Mutational analysis of a nanobody designed against a Spiroplasma RNA polymerase delta subunit

The target was DNA-directed RNA polymerase subunit delta from Spiroplasma, possibly a single domain of it.

Target sequence: MQNETLIEIAYSFLCKKEKSSFNEIWTHVKKQCNISKENEEKFAGELYTGMILNANFFLKNDKFWYKRSEVSLEEIKEQLTRVEIPSNKEDE

Starting nanobody, numbered sequentially along the chain: QVQLQESGGGLVQPGGSLRLSCAASGSTMRLVIYGWYRQPPGKQREWVATIYLDGMTRYADSVKGRFAISRDNAKNTVYLQMNDLKPEDTAVYYCNAYTLYDSSWGQGTQVTVSS

Predicted starting complex, target first:
């Protein structure tokens, strides 16, 4: 199953909702793609990383996924400035 | 390139508890997914638990209700709390972590559950 197919199914599901948890999205995708139990963790990981990289998805601090088009620019900027940066100790 | 180091393994009696730790270093990228796997003696490596960036967790049926995975992003560390341990939990436990572009494995820590 190509990653793009999983992403398309995930986005179609998300479009029917205001927001969704990853578990809800994954449950839908798994069912739609008949993903075998042996491959579940592989494809769940691929979907999750694909959603992080995909411009149509946005993960808010409430831990729900939203359509990027429905998240205000103001909130996007606020979340980017609140993201913890692993190392901010420049030459200390 | 992320480097992972497990610790906390050891010998424990049935019914006992252990807490495994996996410290990540060497990456400038945020780690997206952590997982624990185990390899019992003479068997293939099997999935145990996964924790995602948003804090969602998933568990193998054999450990559900007994094991808990957690992460501390400030320390780049993932934990596996193992309770009510059974002899069949005996294995080398490996942590695994994903960035957006690659994944890494630790070297493993031995857990032995025996009376």
């Amino acid at each position: 199953m190509q990653n793009e197919t999983l992403i398309e199914i995930a986005y179609s599901f998300l479009c029917k909702k205001e927001k969704s948890s990853f578990n809800e999205i994954w449950t839908h995708v798994k069912k739609q793609c008949n993903i075998s139990k042996e491959n579940e963790e592989k494809f769940a990981g691929e979907l999750y990383t694909g959603m992080i990289l995909n411009a149509n998805f946005f993960l808010k601090n409430d831990k729900f996924w939203y359509k990027r088009s429905e998240v205000s620019l103001e909130e996007i900027k606020e979340q980017l400035t609140r993201v913890e940066i692993p190392s901010n100790k420049e030459d200390e | 390139q992320v480097q992972l180091q497990e610790s906390g393994g050891g010998l424990v009696q049935p019914g006992g508890s252990l807490r495994l730790s996996c410290a990540a270093s060497g990456s400038t990228m945020r780690l997206v997914i952590y997982g624990w796997y185990r390899q019992p003696p003479g068997k293939q490596r099997e999935w145990v638990a996964t924790i995602y960036l948003d804090g969602m967790t998933r568990y193998a049926d054999s450990v559900k209700g007994r094991f808990a995975i957690s992460r501390d992003n400030a320390k780049n560390t993932v934990y596996l709390q193992m309770n009510d341990l059974k002899p069949e939990d005996t294995a080398v436990y490996y942590c695994n972590a994903y960035t957006l572009y690659d994944s890494s494995w630790g070297q493993g820590t031995q857990v032995t559950v025996s009376s």

All structures and binding outcomes were computed, and none was tested by experiment.

The first variant carried Y98R in CDR3 and was more likely to bind than the starting design, by the model. The tyrosine had made no consistent contact, whereas the arginine lay against target G45, and binder V32 gained contact with target I52. A positive side chain plausibly suited this helix, which also carries E41 and E46. This variant became the parent sequence.

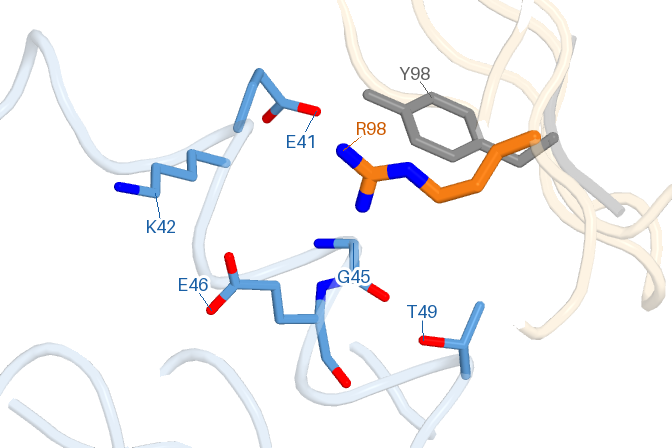
Y98R near target E41, G45 and E46, with the old side chain in gray, the new one in orange and target residues in blue. Only one of the repeated predictions is pictured each time, with dashes for its possible hydrogen bonds; some don't hold up in repeat predictions, and the text doesn't count them.

Combining T28L and I33D in CDR1 with L53F and R58K in CDR2 made predicted binding far less likely. The model could no longer place the nanobody reliably. In the parent, T28 had only grazed target S87, but I33 had rested on G45 and Y48, L53 on Y48, and R58 had formed salt bridges with E40 and E41. An aspartate in the nonpolar site of I33 was a plausible liability, although no mutation was isolated.

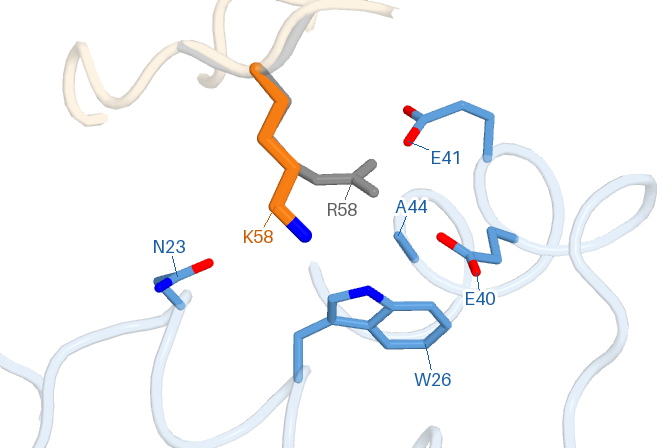
R58K, overlaid on the parent pose, near target W26, E40 and E41.

With M56S in CDR2, the nanobody was also much less likely to bind, by the model. The methionine had lain across target F22 and N23, and the variant had no dependable binding geometry. In this sequence context, the loop may have relied on the nonpolar surface that shortening the side chain removed.

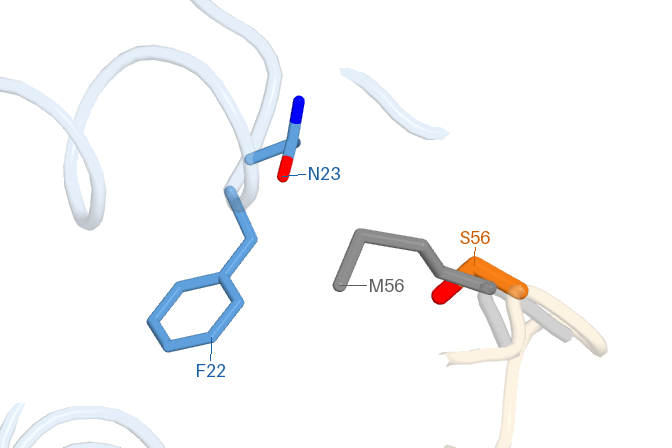
M56S, overlaid on the parent pose, beside target F22 and N23.

The modelled chance of binding fell steeply when Y52N, L53F and D54E in CDR2 were joined by L100F in CDR3. Binder Y52 had touched target F22 and Y48, and L53 had also touched Y48. D54 had hydrogen-bonded to Y48 through the backbone while lying against L59 and K63, and L100 had covered T49, I52 and L53 of the target. Removing one aromatic ring and enlarging the other side chains may have spoiled the fit in several places, and no convincing complex emerged.

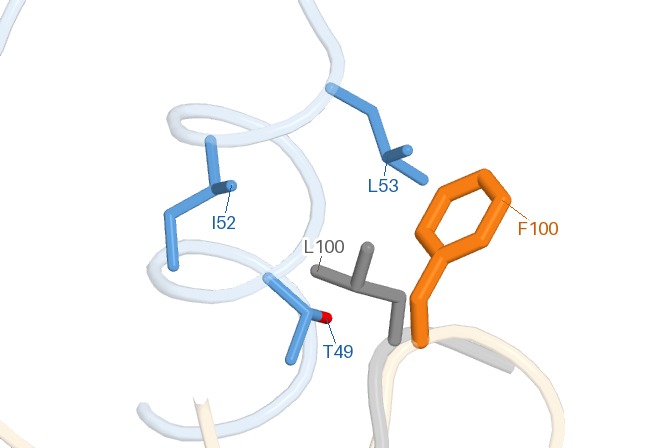
L100F, overlaid on the parent pose, with target T49, I52 and L53.

L53A, in CDR2, left the nanobody less likely to bind in the prediction, and its placement became uncertain. Alanine would offer little of the hydrophobic surface that leucine had presented to target Y48, which suggested that the length of this side chain mattered.

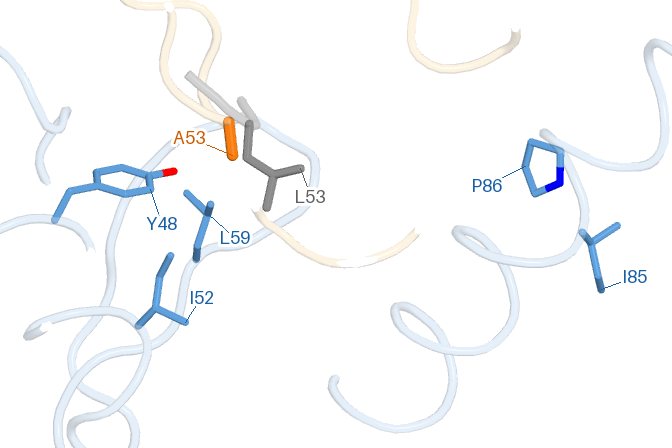
Binder L53A near target Y48, I52 and L59.

At the adjacent position, Y52W was far less likely to bind than the parent, by the model. The tyrosine had contacted both target F22 and Y48, but with tryptophan the complex was not confidently predicted. Aromatic character alone was evidently insufficient, perhaps because the larger indole did not fit the site or lacked the tyrosine hydroxyl.

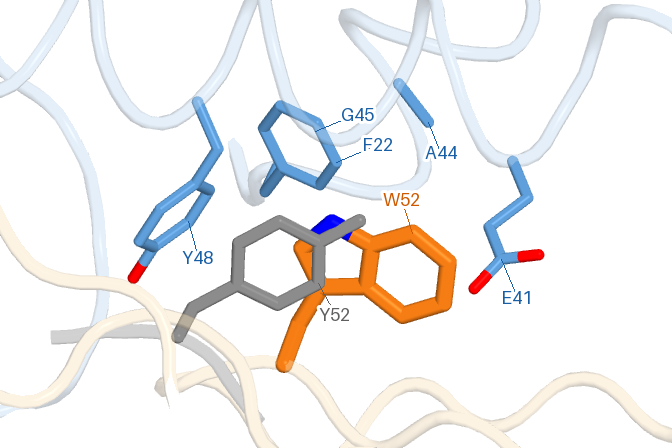
Y52W with target F22, A44, G45 and Y48.

R30S in CDR1 sharply lowered the predicted likelihood of binding and left the binding mode unresolved. The arginine had made no persistent contact with the target, so the contacts did not explain the loss. An effect on loop shape or overall charge remained possible.

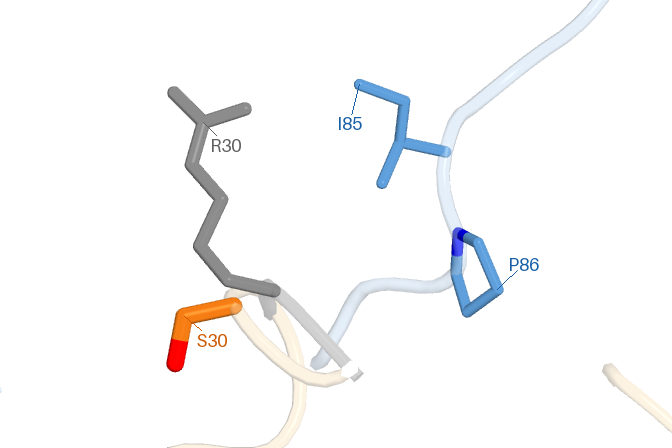
R30S, overlaid on the parent pose, near target I85 and P86.

The model likewise judged V32A, in the same loop, much less likely to bind. Valine had met target Y48 and I52, whereas the alanine variant found no reliable orientation. A lone methyl group was probably too small to fill this nonpolar site or to support the loop around it.

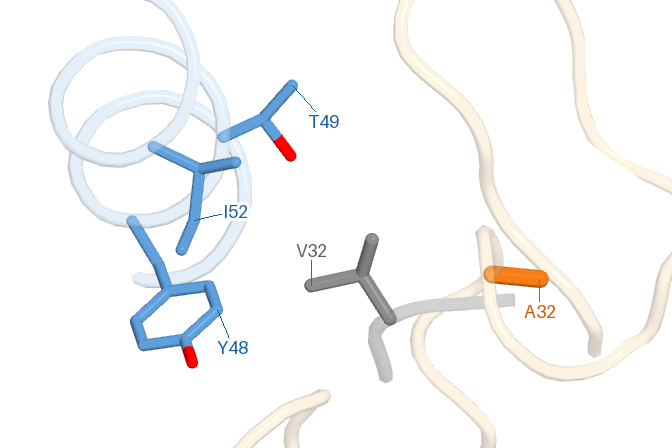
V32A facing target Y48, T49 and I52.

For the neighboring mutation I33R, predicted binding was again far less likely. Isoleucine had sat against target G45 and Y48, and no trustworthy complex was obtained with arginine. A glycine exposes a flat stretch of helix that suits a compact hydrophobic partner, so a long, charged side chain may have been hard to accommodate despite the nearby glutamates.

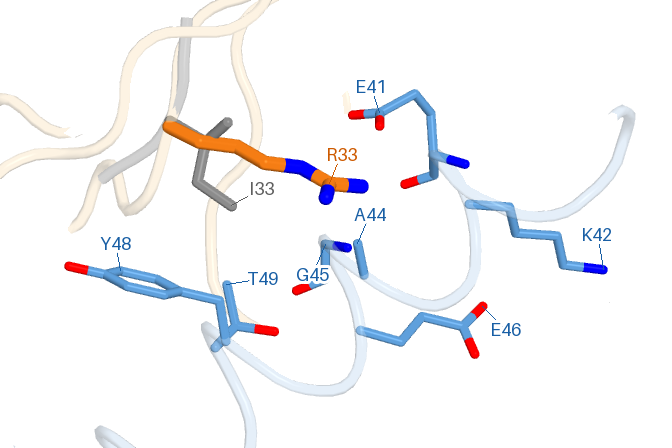
I33R, overlaid on the parent pose, near target E41, G45 and Y48.

A variant bearing R30W in CDR1 and L53V, D54E and R58Y in CDR2 was much less likely to bind, by the model, which gave it no well-defined position on the target. R30 had lacked a stable contact, but the other mutations shortened the leucine on target Y48, lengthened the aspartate beside L59 and K63, and removed the charge that paired with E40 and E41. Their separate effects could not be distinguished.

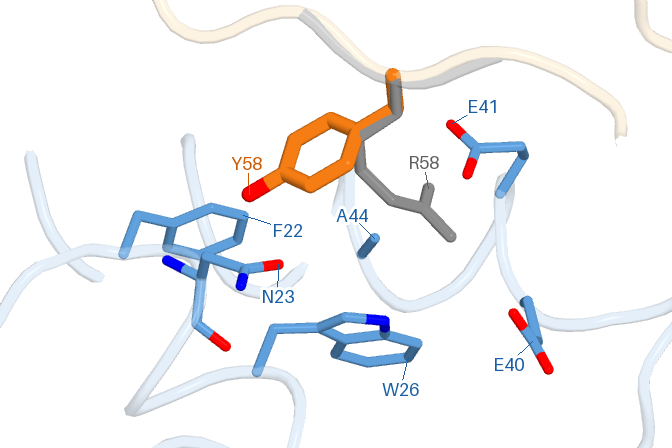
R58Y, overlaid on the parent pose, near target W26, E40 and E41.

M29S and V32L in CDR1, together with G55D and M56S in CDR2, made the nanobody more likely to bind in the prediction. S29 gave up the methionine's faint contact with target I85 and P86, and L32 only brushed Y48, T49 and I52. D55 came lightly against K63, where glycine had made no lasting contact, and S56 still touched F22. Binder I33 lost contact with target G45, as did binder Y101 with target L53. In exchange, binder L53 reached target L59, D54 hydrogen-bonded to W65, and T57 formed a backbone hydrogen bond with N23.

The interface thus appeared to shift toward CDR2, although no single mutation could be credited. Since M56S had been very damaging alone, its effect evidently depended on the accompanying changes. All four mutations were carried into the new parent sequence.

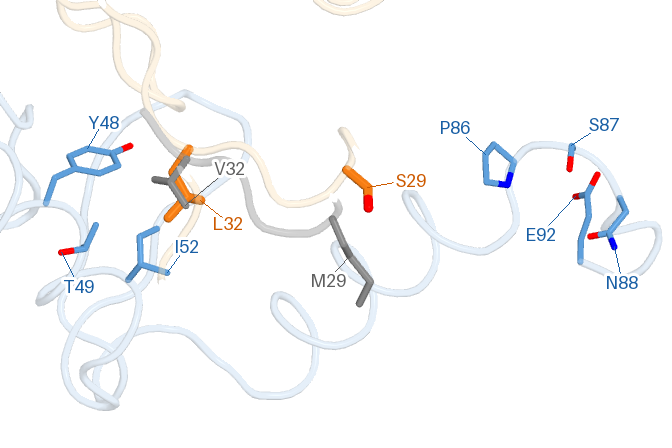
V32L and M29S with target Y48, T49, I52, P86 and S87.

On this parent, S56A left the modelled likelihood of binding essentially unchanged. Alanine retained the contact with target F22. Binder D54 gained a hydrogen bond to Y48 and D55 a salt bridge with K63, while binder R71 no longer lay close to that like-charged lysine. Against this, binder L53 lost contact with L59, and D54 with K63. The serine hydroxyl therefore seemed dispensable here, but the parent was retained.

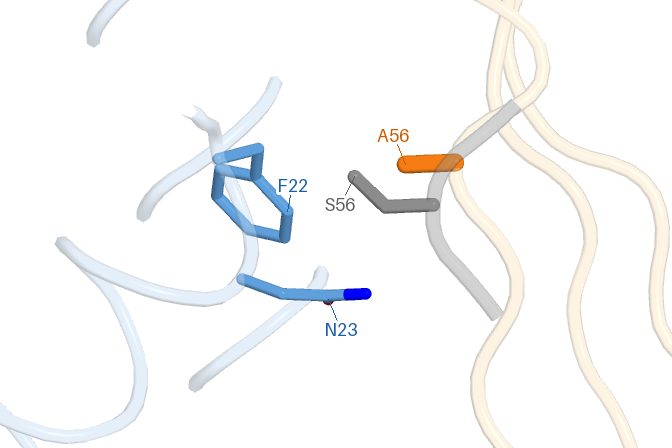
S56A beside target F22 and N23.

T50A, at the base of CDR2, was less likely to bind, by the model. Threonine had touched target E41 only lightly, and alanine made no consistent contact, although framework Y37 now met that glutamate. So small a contact explained the decline only partly, and the threonine may also have supported the loop.

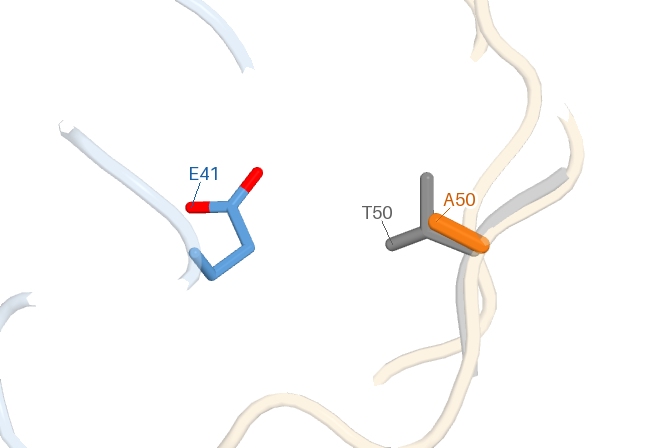
T50A near target E41.

Predicted binding became far less likely with T50G, Y52N, D54T and D55K, all in CDR2, and no credible docking arrangement remained. The variant removed the light contact of T50 with target E41 and the ring that met F22 and Y48. It also replaced D54, which had hydrogen-bonded to Y48 and W65, and put a positive charge at position 55, next to target K63. Any of these could have contributed.

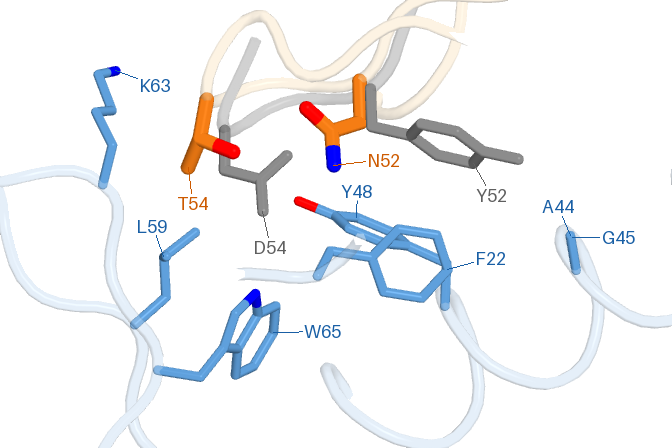
D54T and Y52N, overlaid on the parent pose, with target F22, Y48, L59, K63 and W65.

The model rated S56I much less likely to bind. Serine had rested on target F22, whereas isoleucine merely skimmed N23, and moving binder R71 away from K63 did not compensate. As serine and alanine both suited this parent, and the unbranched methionine had been accommodated earlier, branching close to the backbone may have been the difficulty.

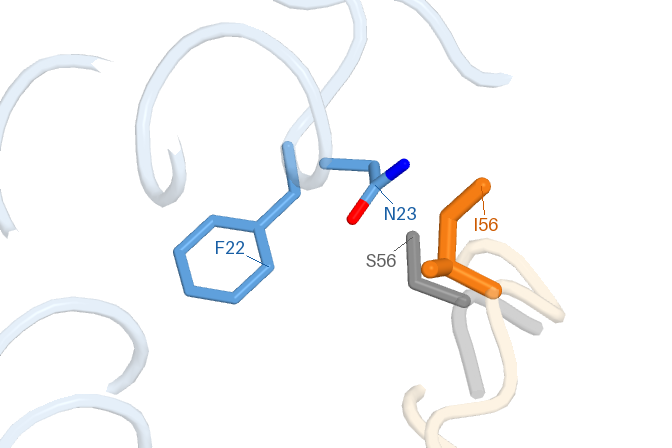
S56I beside target F22 and N23.

With R58L in CDR2, the nanobody was more likely to bind, by the model. Arginine had formed a salt bridge with target E40 and touched A44, whereas leucine lay against W26. Binder Y37 gained contact with E41, D55 formed a salt bridge with K63, and S56 hydrogen-bonded to the backbone of N23. Hydrophobic contact with the tryptophan, together with these adjustments, apparently outweighed the lost ion pair. The mutation was kept.

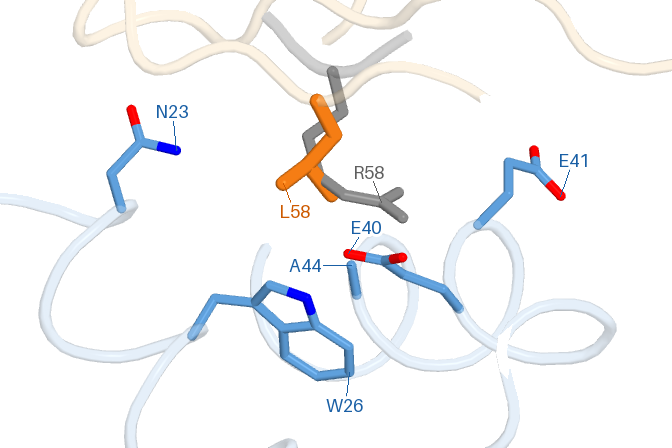
R58L among target N23, W26, E40, E41 and A44.

This variant was the best overall, carrying M29S, V32L, G55D, M56S, R58L and Y98R. It had a confidently predicted interface and was far more likely to bind than the starting design, by the model.

Final sequence: QVQLQESGGGLVQPGGSLRLSCAASGSTSRLLIYGWYRQPPGKQREWVATIYLDDSTLYADSVKGRFAISRDNAKNTVYLQMNDLKPEDTAVYYCNARTLYDSSWGQGTQVTVSS

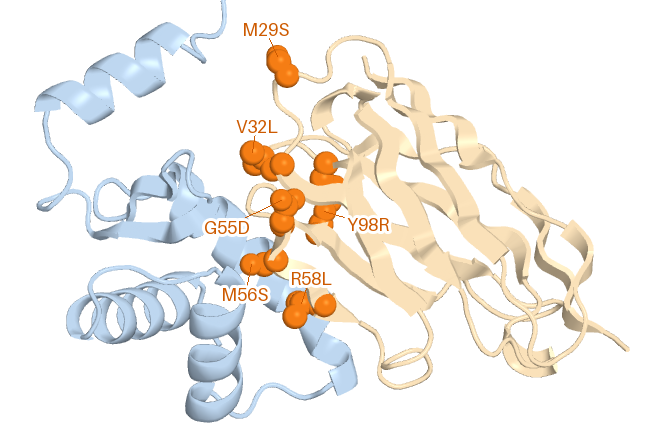
The final complex, with the target in pale blue, the binder in pale orange and side chains that differ from the start as orange spheres.

Taken together, the predictions favored a binder that covered target Y48 and F22, chiefly with CDR2. Tyrosine at binder position 52 spanned both rings, while leucine at 53 and isoleucine at 33 supplied aliphatic surface against Y48. Leucine at 58 suited target W26, and leucine at 100 covered target T49, I52 and L53, although the latter was never varied alone. Position 56 accepted serine or alanine once the accompanying loop mutations were present, and threonine was preferred to alanine at 50.

Around this core, the favored design offered complementary polar groups. Binder D54 hydrogen-bonded to target W65, Y48 and the F22 backbone, and S56 and T57 engaged N23. Binder D55 and framework D61 paired with target K63 and K37, respectively, while R98 and Y37 met target E41.

The predictions argued against alanine at binder positions 32 and 53, arginine at 33, tryptophan at 52 and isoleucine at 56. They also disfavored serine at 56 without the accompanying mutations, and serine in place of R30, despite that arginine's lack of a steady contact. Overall, they favored closely sized side chains on the target's aromatic residues, with matching charges at the edges.